Scientist: The surface our antibody Fv covers on the bacterial cold shock protein ScoF is a sheet with exposed phenylalanines, bordered by loops rich in charged residues.

The target is: MAEGRIKKLTDKGFGFIDTGRGADMFFHMSNLEGVRFDDLREGQQVSYNPGRGPKGERAENVRPI

The starting Fv is: VH: QVQLVQSGAEVKKPGSSVKVSCKASGGTFSISSFSWVRQAPGQGLEWMGWIVPMVSYTNYAQKFQGRVIITADESSNTAYMELNSLKSEDTAVYYCAKYNLSFLIDEDEDDDDGIWIWGQGTMVTVSS VL: DIVLTQTPLSLPVSLGDQASISCRSSQSLDELLYGNDLHWYLQKPGQSPKLLIYKISNRYSGVPDRFSGSGSGTDFTLKISRVEAEDLGVYFCSQGGHLSPLTFGAGTKLELK

Predicted complex (target, then binder):
Amino acid sequence: MAEGRIKKLTDKGFGFIDTGRGADMFFHMSNLEGVRFDDLREGQQVSYNPGRGPKGERAENVRPI
Amino acid sequence: QVQLVQSGAEVKKPGSSVKVSCKASGGTFSISSFSWVRQAPGQGLEWMGWIVPMVSYTNYAQKFQGRVIITADESSNTAYMELNSLKSEDTAVYYCAKYNLSFLIDEDEDDDDGIWIWGQGTMVTVSS
Amino acid sequence: DIVLTQTPLSLPVSLGDQASISCRSSQSLDELLYGNDLHWYLQKPGQSPKLLIYKISNRYSGVPDRFSGSGSGTDFTLKISRVEAEDLGVYFCSQGGHLSPLTFGAGTKLELK
Repeated sequence: MAEGRIKKLTDKGFGFIDTGRGADMFFHMSNLEGVRFDDLREGQQVSYNPGRGPKGERAENVRPI
Repeated sequence: QVQLVQSGAEVKKPGSSVKVSCKASGGTFSISSFSWVRQAPGQGLEWMGWIVPMVSYTNYAQKFQGRVIITADESSNTAYMELNSLKSEDTAVYYCAKYNLSFLIDEDEDDDDGIWIWGQGTMVTVSS
Repeated sequence: DIVLTQTPLSLPVSLGDQASISCRSSQSLDELLYGNDLHWYLQKPGQSPKLLIYKISNRYSGVPDRFSGSGSGTDFTLKISRVEAEDLGVYFCSQGGHLSPLTFGAGTKLELK
């Protein structure tokens, strides 16, 4: 479980989290929990899990906090 | 296969601006990251910033924040870097580099594009 | 901010020698989101950097098998098992993948004695 802050939201159903760990983390609305994508705001603090797979490229279990 | 072709060398006066272009052919343009990196004569490489063209999402190195503007034009498959208020220490070769991001949208686990592809570089000389 | 420290800065060799170049990061790459995005480049005078090794140990297409990369944590190494004339130039390590800043070592000049 990691924490970050939404840095960019797009009208294409995805966004970017500032992880504070050297890179931004991509997330898709299908991995969003507990809120609608349209209700998110840039600057919103979130918790997430780094994605599963060879590289862990997308955030999973993205939740506002 | 993917090729990046940059605009030609420029000679500029202090206080002016330069805008370098980077035209991509092959591969995807919009769902990519385009970085700009410079190298002063006899010096190392210095990252300036990147753009994701699809969403016009930019990040700039702190050193260049306020002086650099990175843009992209999807209709011409061209990324741009503009550096304002030029000084003699801005004399350098400016490179663009591309990283394919399509894997983020397509959940295919094939990762054959995990690298930066570089342009040929553009010499910018700032002299009084 | 990640700082990559390369040693040595200059590496004089004879053709046929084995060469070894070190890249040390200021913090463990295991602490970064995409910590395996450490790459090695060769730059010859008047040319752009050319990729040799990506993601620590993978040789890029067309790179001879005399080049190898290894390492973890803070310590990474590029090895050339038998230096040839075409291998002369400046070697850079870099850290950074998609959606991150790029960081570069200062370079190691591989040159003839």

Colleague: Every effect on binding here is inferred from computed models of the complex and assessments of their interfaces, with nothing measured. Numbering is sequential along each chain. Antibody residues are marked heavy or light; the rest are the target's.

Scientist: Each step modifies the working design, the best so far. What about light glutamate 31 to histidine with light tyrosine 34 to isoleucine?

Colleague: The pair is predicted to be harmless, with no gain, so the starting design stays. In CDR-L1, position 31 loses its backbone hydrogen bond to Arg21, and position 34 leaves Ala23 and Glu57. Those contacts seem dispensable here.

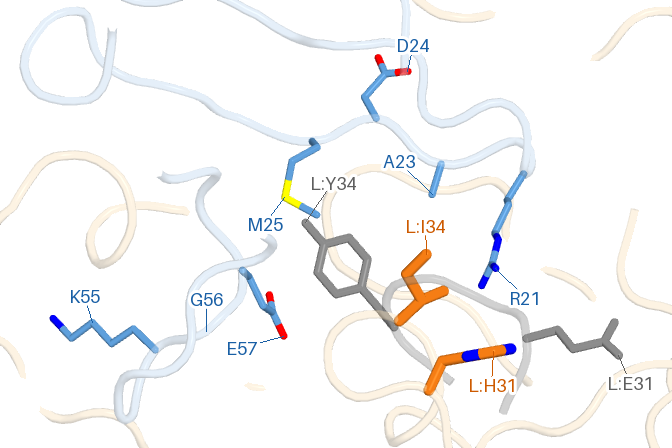
Light tyrosine 34 to isoleucine and glutamate 31 to histidine, with old side chains gray, new ones orange, and target residues including Arg21 and Glu57 blue. These views use one predicted model apiece and draw its polar contacts as dashes; some don't hold up in repeat predictions, and the text doesn't count them.

Scientist: And heavy asparagine 59 to histidine with light tyrosine 34 to aspartate?

Colleague: That is predicted to weaken binding and is dropped. Heavy 59 only grazes the target either way. Aspartate loses the same contacts as isoleucine, so its charge near Asp24 and Glu57 may be the difference.

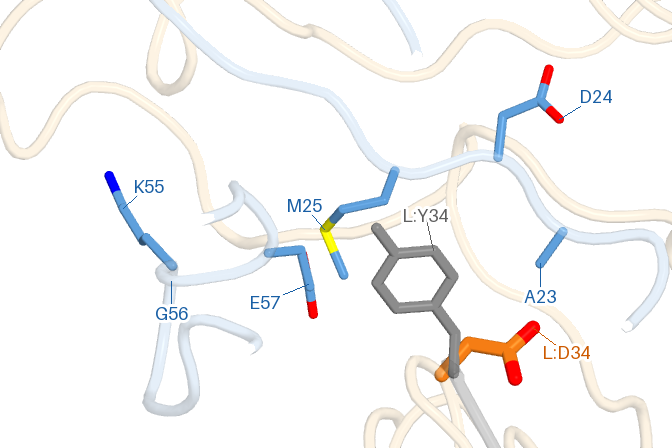
Light tyrosine 34 to aspartate, with Ala23, Asp24 and Glu57.

Scientist: Heavy tyrosine 57 to tryptophan and heavy glycine 114 to alanine?

Colleague: Predicted binding weakens greatly. In CDR-H2, tryptophan still lies against Lys7, Lys8 and Phe16 but loses tyrosine's hydrogen bond to Asp24. Light Leu99 also loses its backbone pairing with Asp24, perhaps through crowding. Heavy 114 makes no lasting contact.

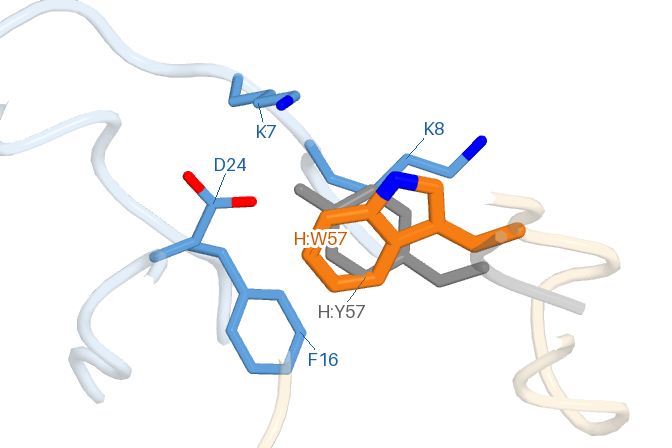
Heavy tyrosine 57 to tryptophan, with Lys7, Lys8, Phe16 and Asp24.

Scientist: What of heavy phenylalanine 103 to aspartate and heavy glutamate 107 to aspartate, in CDR-H3?

Colleague: They are predicted to strengthen binding and enter the working design. Heavy 103 leaves Glu57, while heavy 107 gains a backbone hydrogen bond to target Lys55. The antibody shifts, bringing heavy Ile31 onto Phe14 and heavy Val52 onto Phe16. Covering those rings may explain the gain.

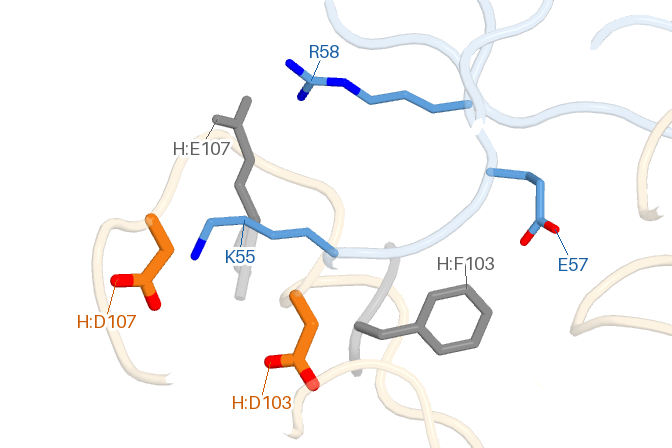
Heavy phenylalanine 103 and glutamate 107 to aspartate, with target Lys55, Glu57 and Arg58.

Scientist: Heavy isoleucine 31 to lysine with heavy valine 52 to leucine?

Colleague: These are predicted to be very harmful. Leucine still reaches Phe16, but lysine gives up the CDR-H1 contact with Phe14. A flexible, charged side chain probably covers that ring poorly, though the larger leucine could contribute.

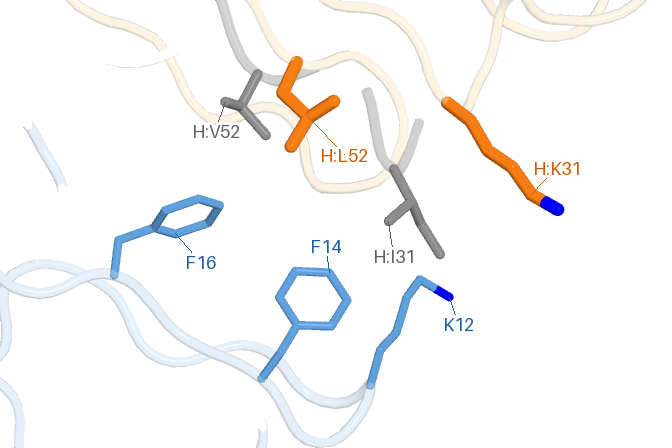
Heavy valine 52 to leucine and isoleucine 31 to lysine, with Lys12, Phe14 and Phe16.

Scientist: Heavy aspartate 103 to isoleucine and heavy glutamate 109 to aspartate?

Colleague: This step is predicted to be helpful, and both carry forward. Heavy 103 still only brushes target Lys55, and heavy 109 drifts from it, which explains little. Elsewhere, heavy Ile105 settles on Phe14, possibly outweighing a lost salt bridge between heavy Asp113 and target Lys55.

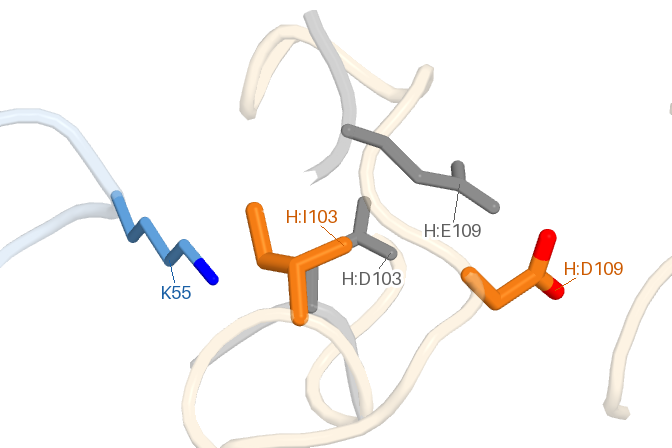
Heavy glutamate 109 to aspartate and aspartate 103 to isoleucine near target Lys55, with the old binder overlaid on the new pose.

Scientist: Heavy isoleucine 115 to glutamate and heavy tryptophan 116 to tyrosine?

Colleague: Predicted binding is about the same, so the working design stands. Neither CDR-H3 position engages the target steadily, before or after.

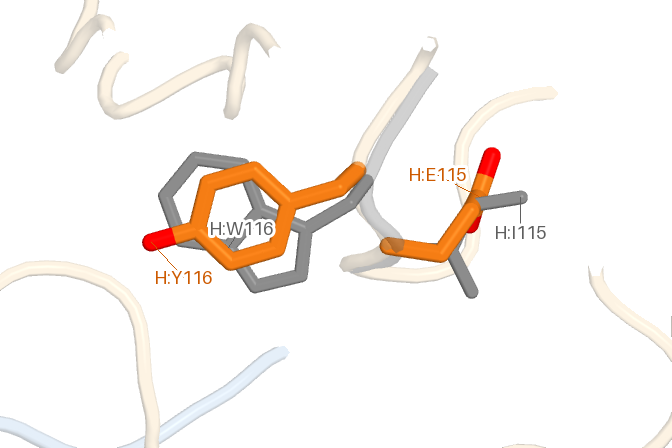
Heavy isoleucine 115 to glutamate and tryptophan 116 to tyrosine, with no target residue close enough to draw.

Scientist: How about heavy phenylalanine 34 to valine, heavy methionine 54 to aspartate, light glycine 35 to phenylalanine and light histidine 98 to proline?

Colleague: Together they are predicted to strengthen binding, and all are kept. Heavy Asp54 replaces methionine's packing against Lys12 with a salt bridge and still touches Phe14. Heavy Ser30 and heavy Glu74 also engage Lys12, giving its positive charge polar partners. Light Phe35 rests against Arg52, which glycine hardly reaches. Light Pro98 stays against Glu57 without histidine's hydrogen bond, and heavy 34 remains out of contact. No substitution can be credited alone.

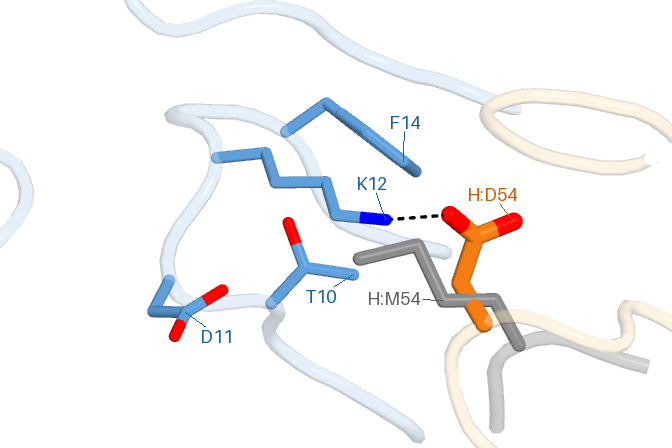
Heavy methionine 54 to aspartate, with Thr10, Lys12 and Phe14.

Scientist: Heavy tyrosine 57 to leucine with light tyrosine 34 to phenylalanine?

Colleague: The combination is predicted to be harmful. Both positions keep some packing, but heavy 57 loses its hydrogen bond to Asp24, and light 34 its bond to that residue's backbone. Nonpolar contact alone seems insufficient around Asp24.

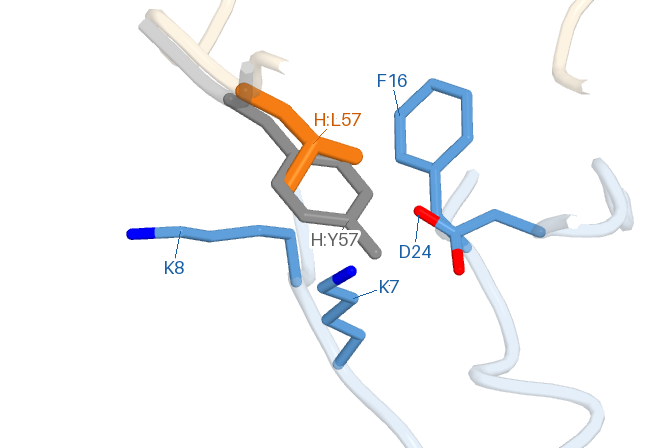
Heavy tyrosine 57 to leucine, with Lys7, Lys8, Phe16 and Asp24.

Scientist: Heavy tyrosine 99 to arginine, light phenylalanine 35 to arginine, light aspartate 37 to glutamate and light proline 98 to asparagine?

Colleague: They are predicted to weaken binding sharply. Heavy 99, light 37 and light 98 all leave Glu57, costing tyrosine's hydrogen bond, and the pose changes. Light 35 leaves Arg52, plausibly because the arginines repel.

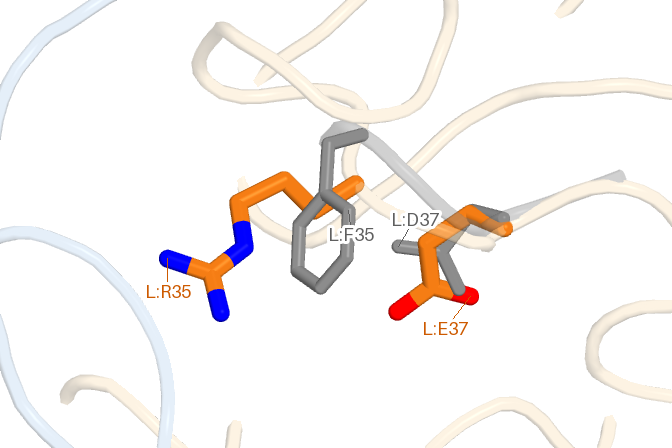
Light phenylalanine 35 to arginine and aspartate 37 to glutamate, with the old binder overlaid on the new pose and no target residue in range.

Scientist: And heavy tyrosine 99 to arginine with heavy isoleucine 105 to serine?

Colleague: That is predicted to be very harmful too. Despite its opposite charge, arginine fails to hold Glu57. Serine gains a backbone hydrogen bond to target Lys55 but abandons Phe26 and His28, probably being too small and polar to cover them.

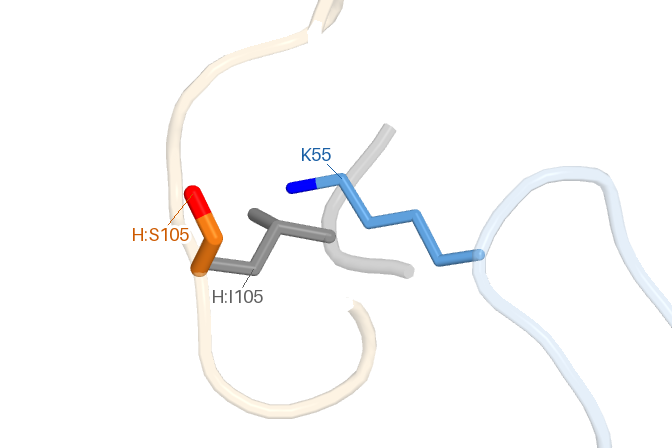
Heavy isoleucine 105 to serine near target Lys55, with the old binder overlaid on the new pose.

Scientist: Light phenylalanine 35 to leucine and light serine 100 to aspartate?

Colleague: Binding is predicted to weaken greatly. Light 35 loses Arg52, and light 100, in CDR-L3, loses Ala23. A flat ring may suit arginine better than a branched chain, and aspartate may be unwelcome near Asp24.

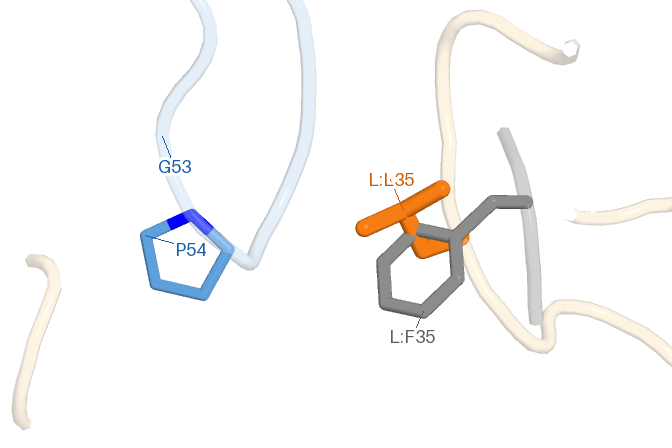
Light phenylalanine 35 to leucine near Gly53 and Pro54, with the old binder overlaid on the new pose.

Scientist: Heavy leucine 101 to proline with light proline 98 to valine?

Colleague: This step is predicted to be harmful. Valine preserves the Glu57 contact, but heavy 101 comes off Phe16 and Phe26 and the antibody moves. Proline's shorter reach and constrained backbone may reshape CDR-H3.

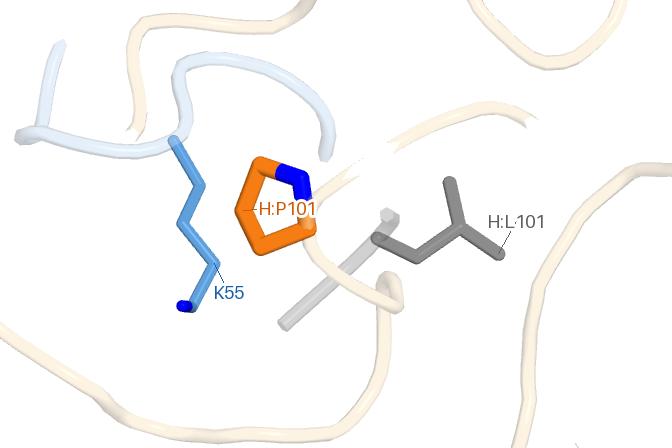
Heavy leucine 101 to proline near target Lys55, with the old binder overlaid on the new pose.

Scientist: Heavy aspartate 108 to tyrosine and light leucine 32 to threonine?

Colleague: They are predicted to be neutral and are not kept. Heavy 108 bonds to target Lys55 through its backbone with either side chain, and light 32 merely skims Arg21 in both versions.

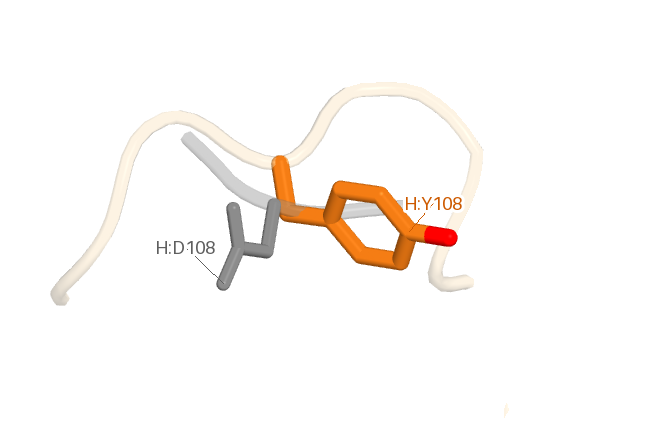
Heavy aspartate 108 to tyrosine, with no target residue close enough to draw.

Scientist: What about heavy isoleucine 31 to glutamine, heavy isoleucine 105 to valine, light leucine 33 to methionine and light aspartate 37 to proline?

Colleague: The set is predicted to weaken binding severely. Heavy 31 leaves Phe14, and heavy 105 leaves Phe26 and His28. Light 33 slips from Thr19, Arg21, Met25 and Pro50, and light 37 from Glu57. With the whole pose shifting, the cause is hard to assign.

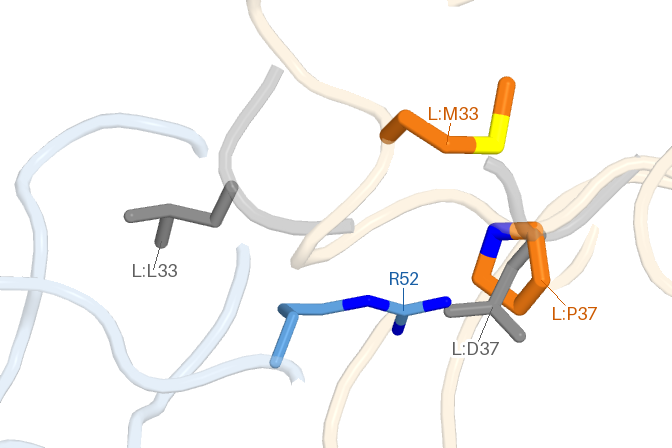
Light leucine 33 to methionine and aspartate 37 to proline near Arg52, with the old binder overlaid on the new pose.

Scientist: In the heavy chain, aspartate 54 to leucine, tyrosine 99 to arginine, isoleucine 105 to serine and isoleucine 115 to threonine?

Colleague: These are predicted to be very harmful. Leucine touches Lys12 but cannot form the salt bridge, arginine again misses Glu57, and serine leaves Phe26 and His28. Heavy 115 stays uninvolved. The antibody repositions, perhaps from losing polar and nonpolar anchors together.

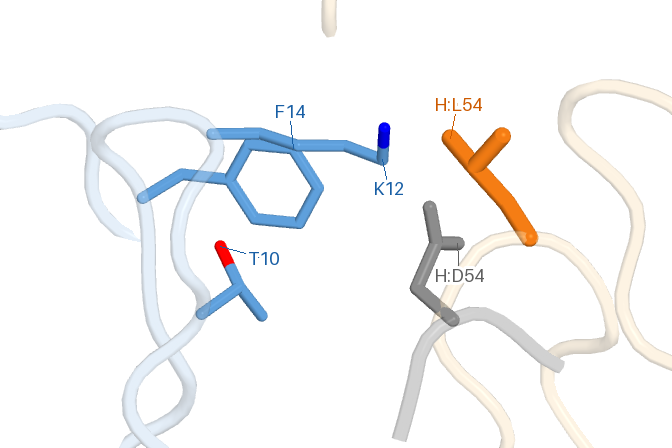
Heavy aspartate 54 to leucine, with Thr10, Lys12 and Phe14.

Scientist: Heavy leucine 104 to glutamate, heavy isoleucine 105 to serine, light tyrosine 34 to alanine and light lysine 55 to tyrosine?

Colleague: Predicted binding weakens. Both heavy positions turn polar and leave Phe26, and heavy 104 loses its backbone bond to Arg58. Light Ala34 loses the bond to Asp24. In a shifted pose, light Tyr55 in CDR-L2 trades a salt bridge with Glu57 for a hydrogen bond and lies along Gly53 and Pro54, possibly compensating in part.

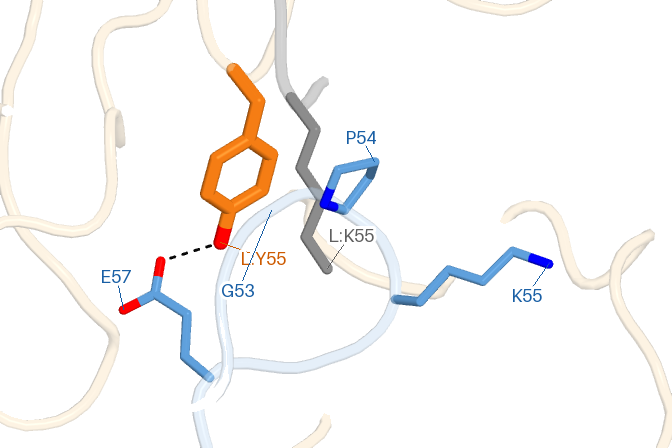
Light lysine 55 to tyrosine, with target Gly53, Pro54, Lys55 and Glu57.

Scientist: Which design is best overall?

Colleague: The working design, which is predicted to bind far more strongly than the start and has a confidently modelled interface. It carries heavy Val34, Asp54, Ile103, Asp107 and Asp109, with light Phe35 and Pro98.

Its sequence is: VH: QVQLVQSGAEVKKPGSSVKVSCKASGGTFSISSVSWVRQAPGQGLEWMGWIVPDVSYTNYAQKFQGRVIITADESSNTAYMELNSLKSEDTAVYYCAKYNLSILIDDDDDDDDGIWIWGQGTMVTVSS VL: DIVLTQTPLSLPVSLGDQASISCRSSQSLDELLYFNDLHWYLQKPGQSPKLLIYKISNRYSGVPDRFSGSGSGTDFTLKISRVEAEDLGVYFCSQGGPLSPLTFGAGTKLELK

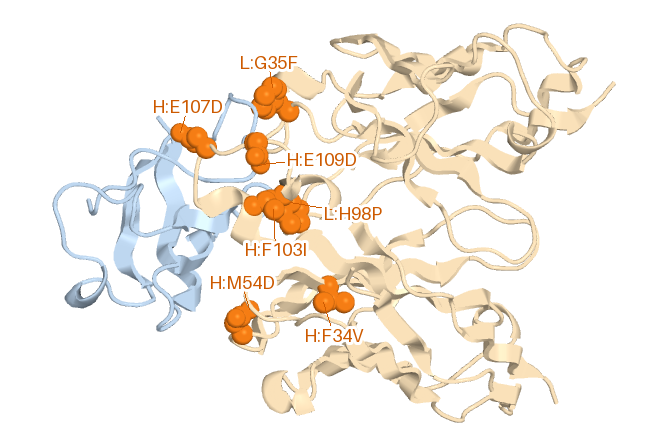
The final complex, with the target pale blue, the binder pale orange and side chains differing from the start as orange spheres.

Scientist: So what does this target want from a binder?

Colleague: The predictions favor nonpolar cover for Phe14, Phe16 and Phe26, supplied by heavy Ile31, Val52, Leu101, Leu104 and Ile105 and by light Leu99, with light Leu33 against Met25. Around that core they favor hydrogen-bonding tyrosines, heavy 57 for Asp24 and heavy 99 for Glu57, an acid at heavy 54 for Lys12, and an aromatic ring at light 35 for Arg52. Backbone hydrogen bonds tie CDR-H3 to target Lys55 and Arg58.

They disfavor polar residues or proline in place of the nonpolar cover, replacing either of those tyrosines, and adding acids at light 34 or 100, near Asp24. Heavy 108, 115 and 116 appear tolerant. Because every step combines substitutions, each preference for a single position remains an inference.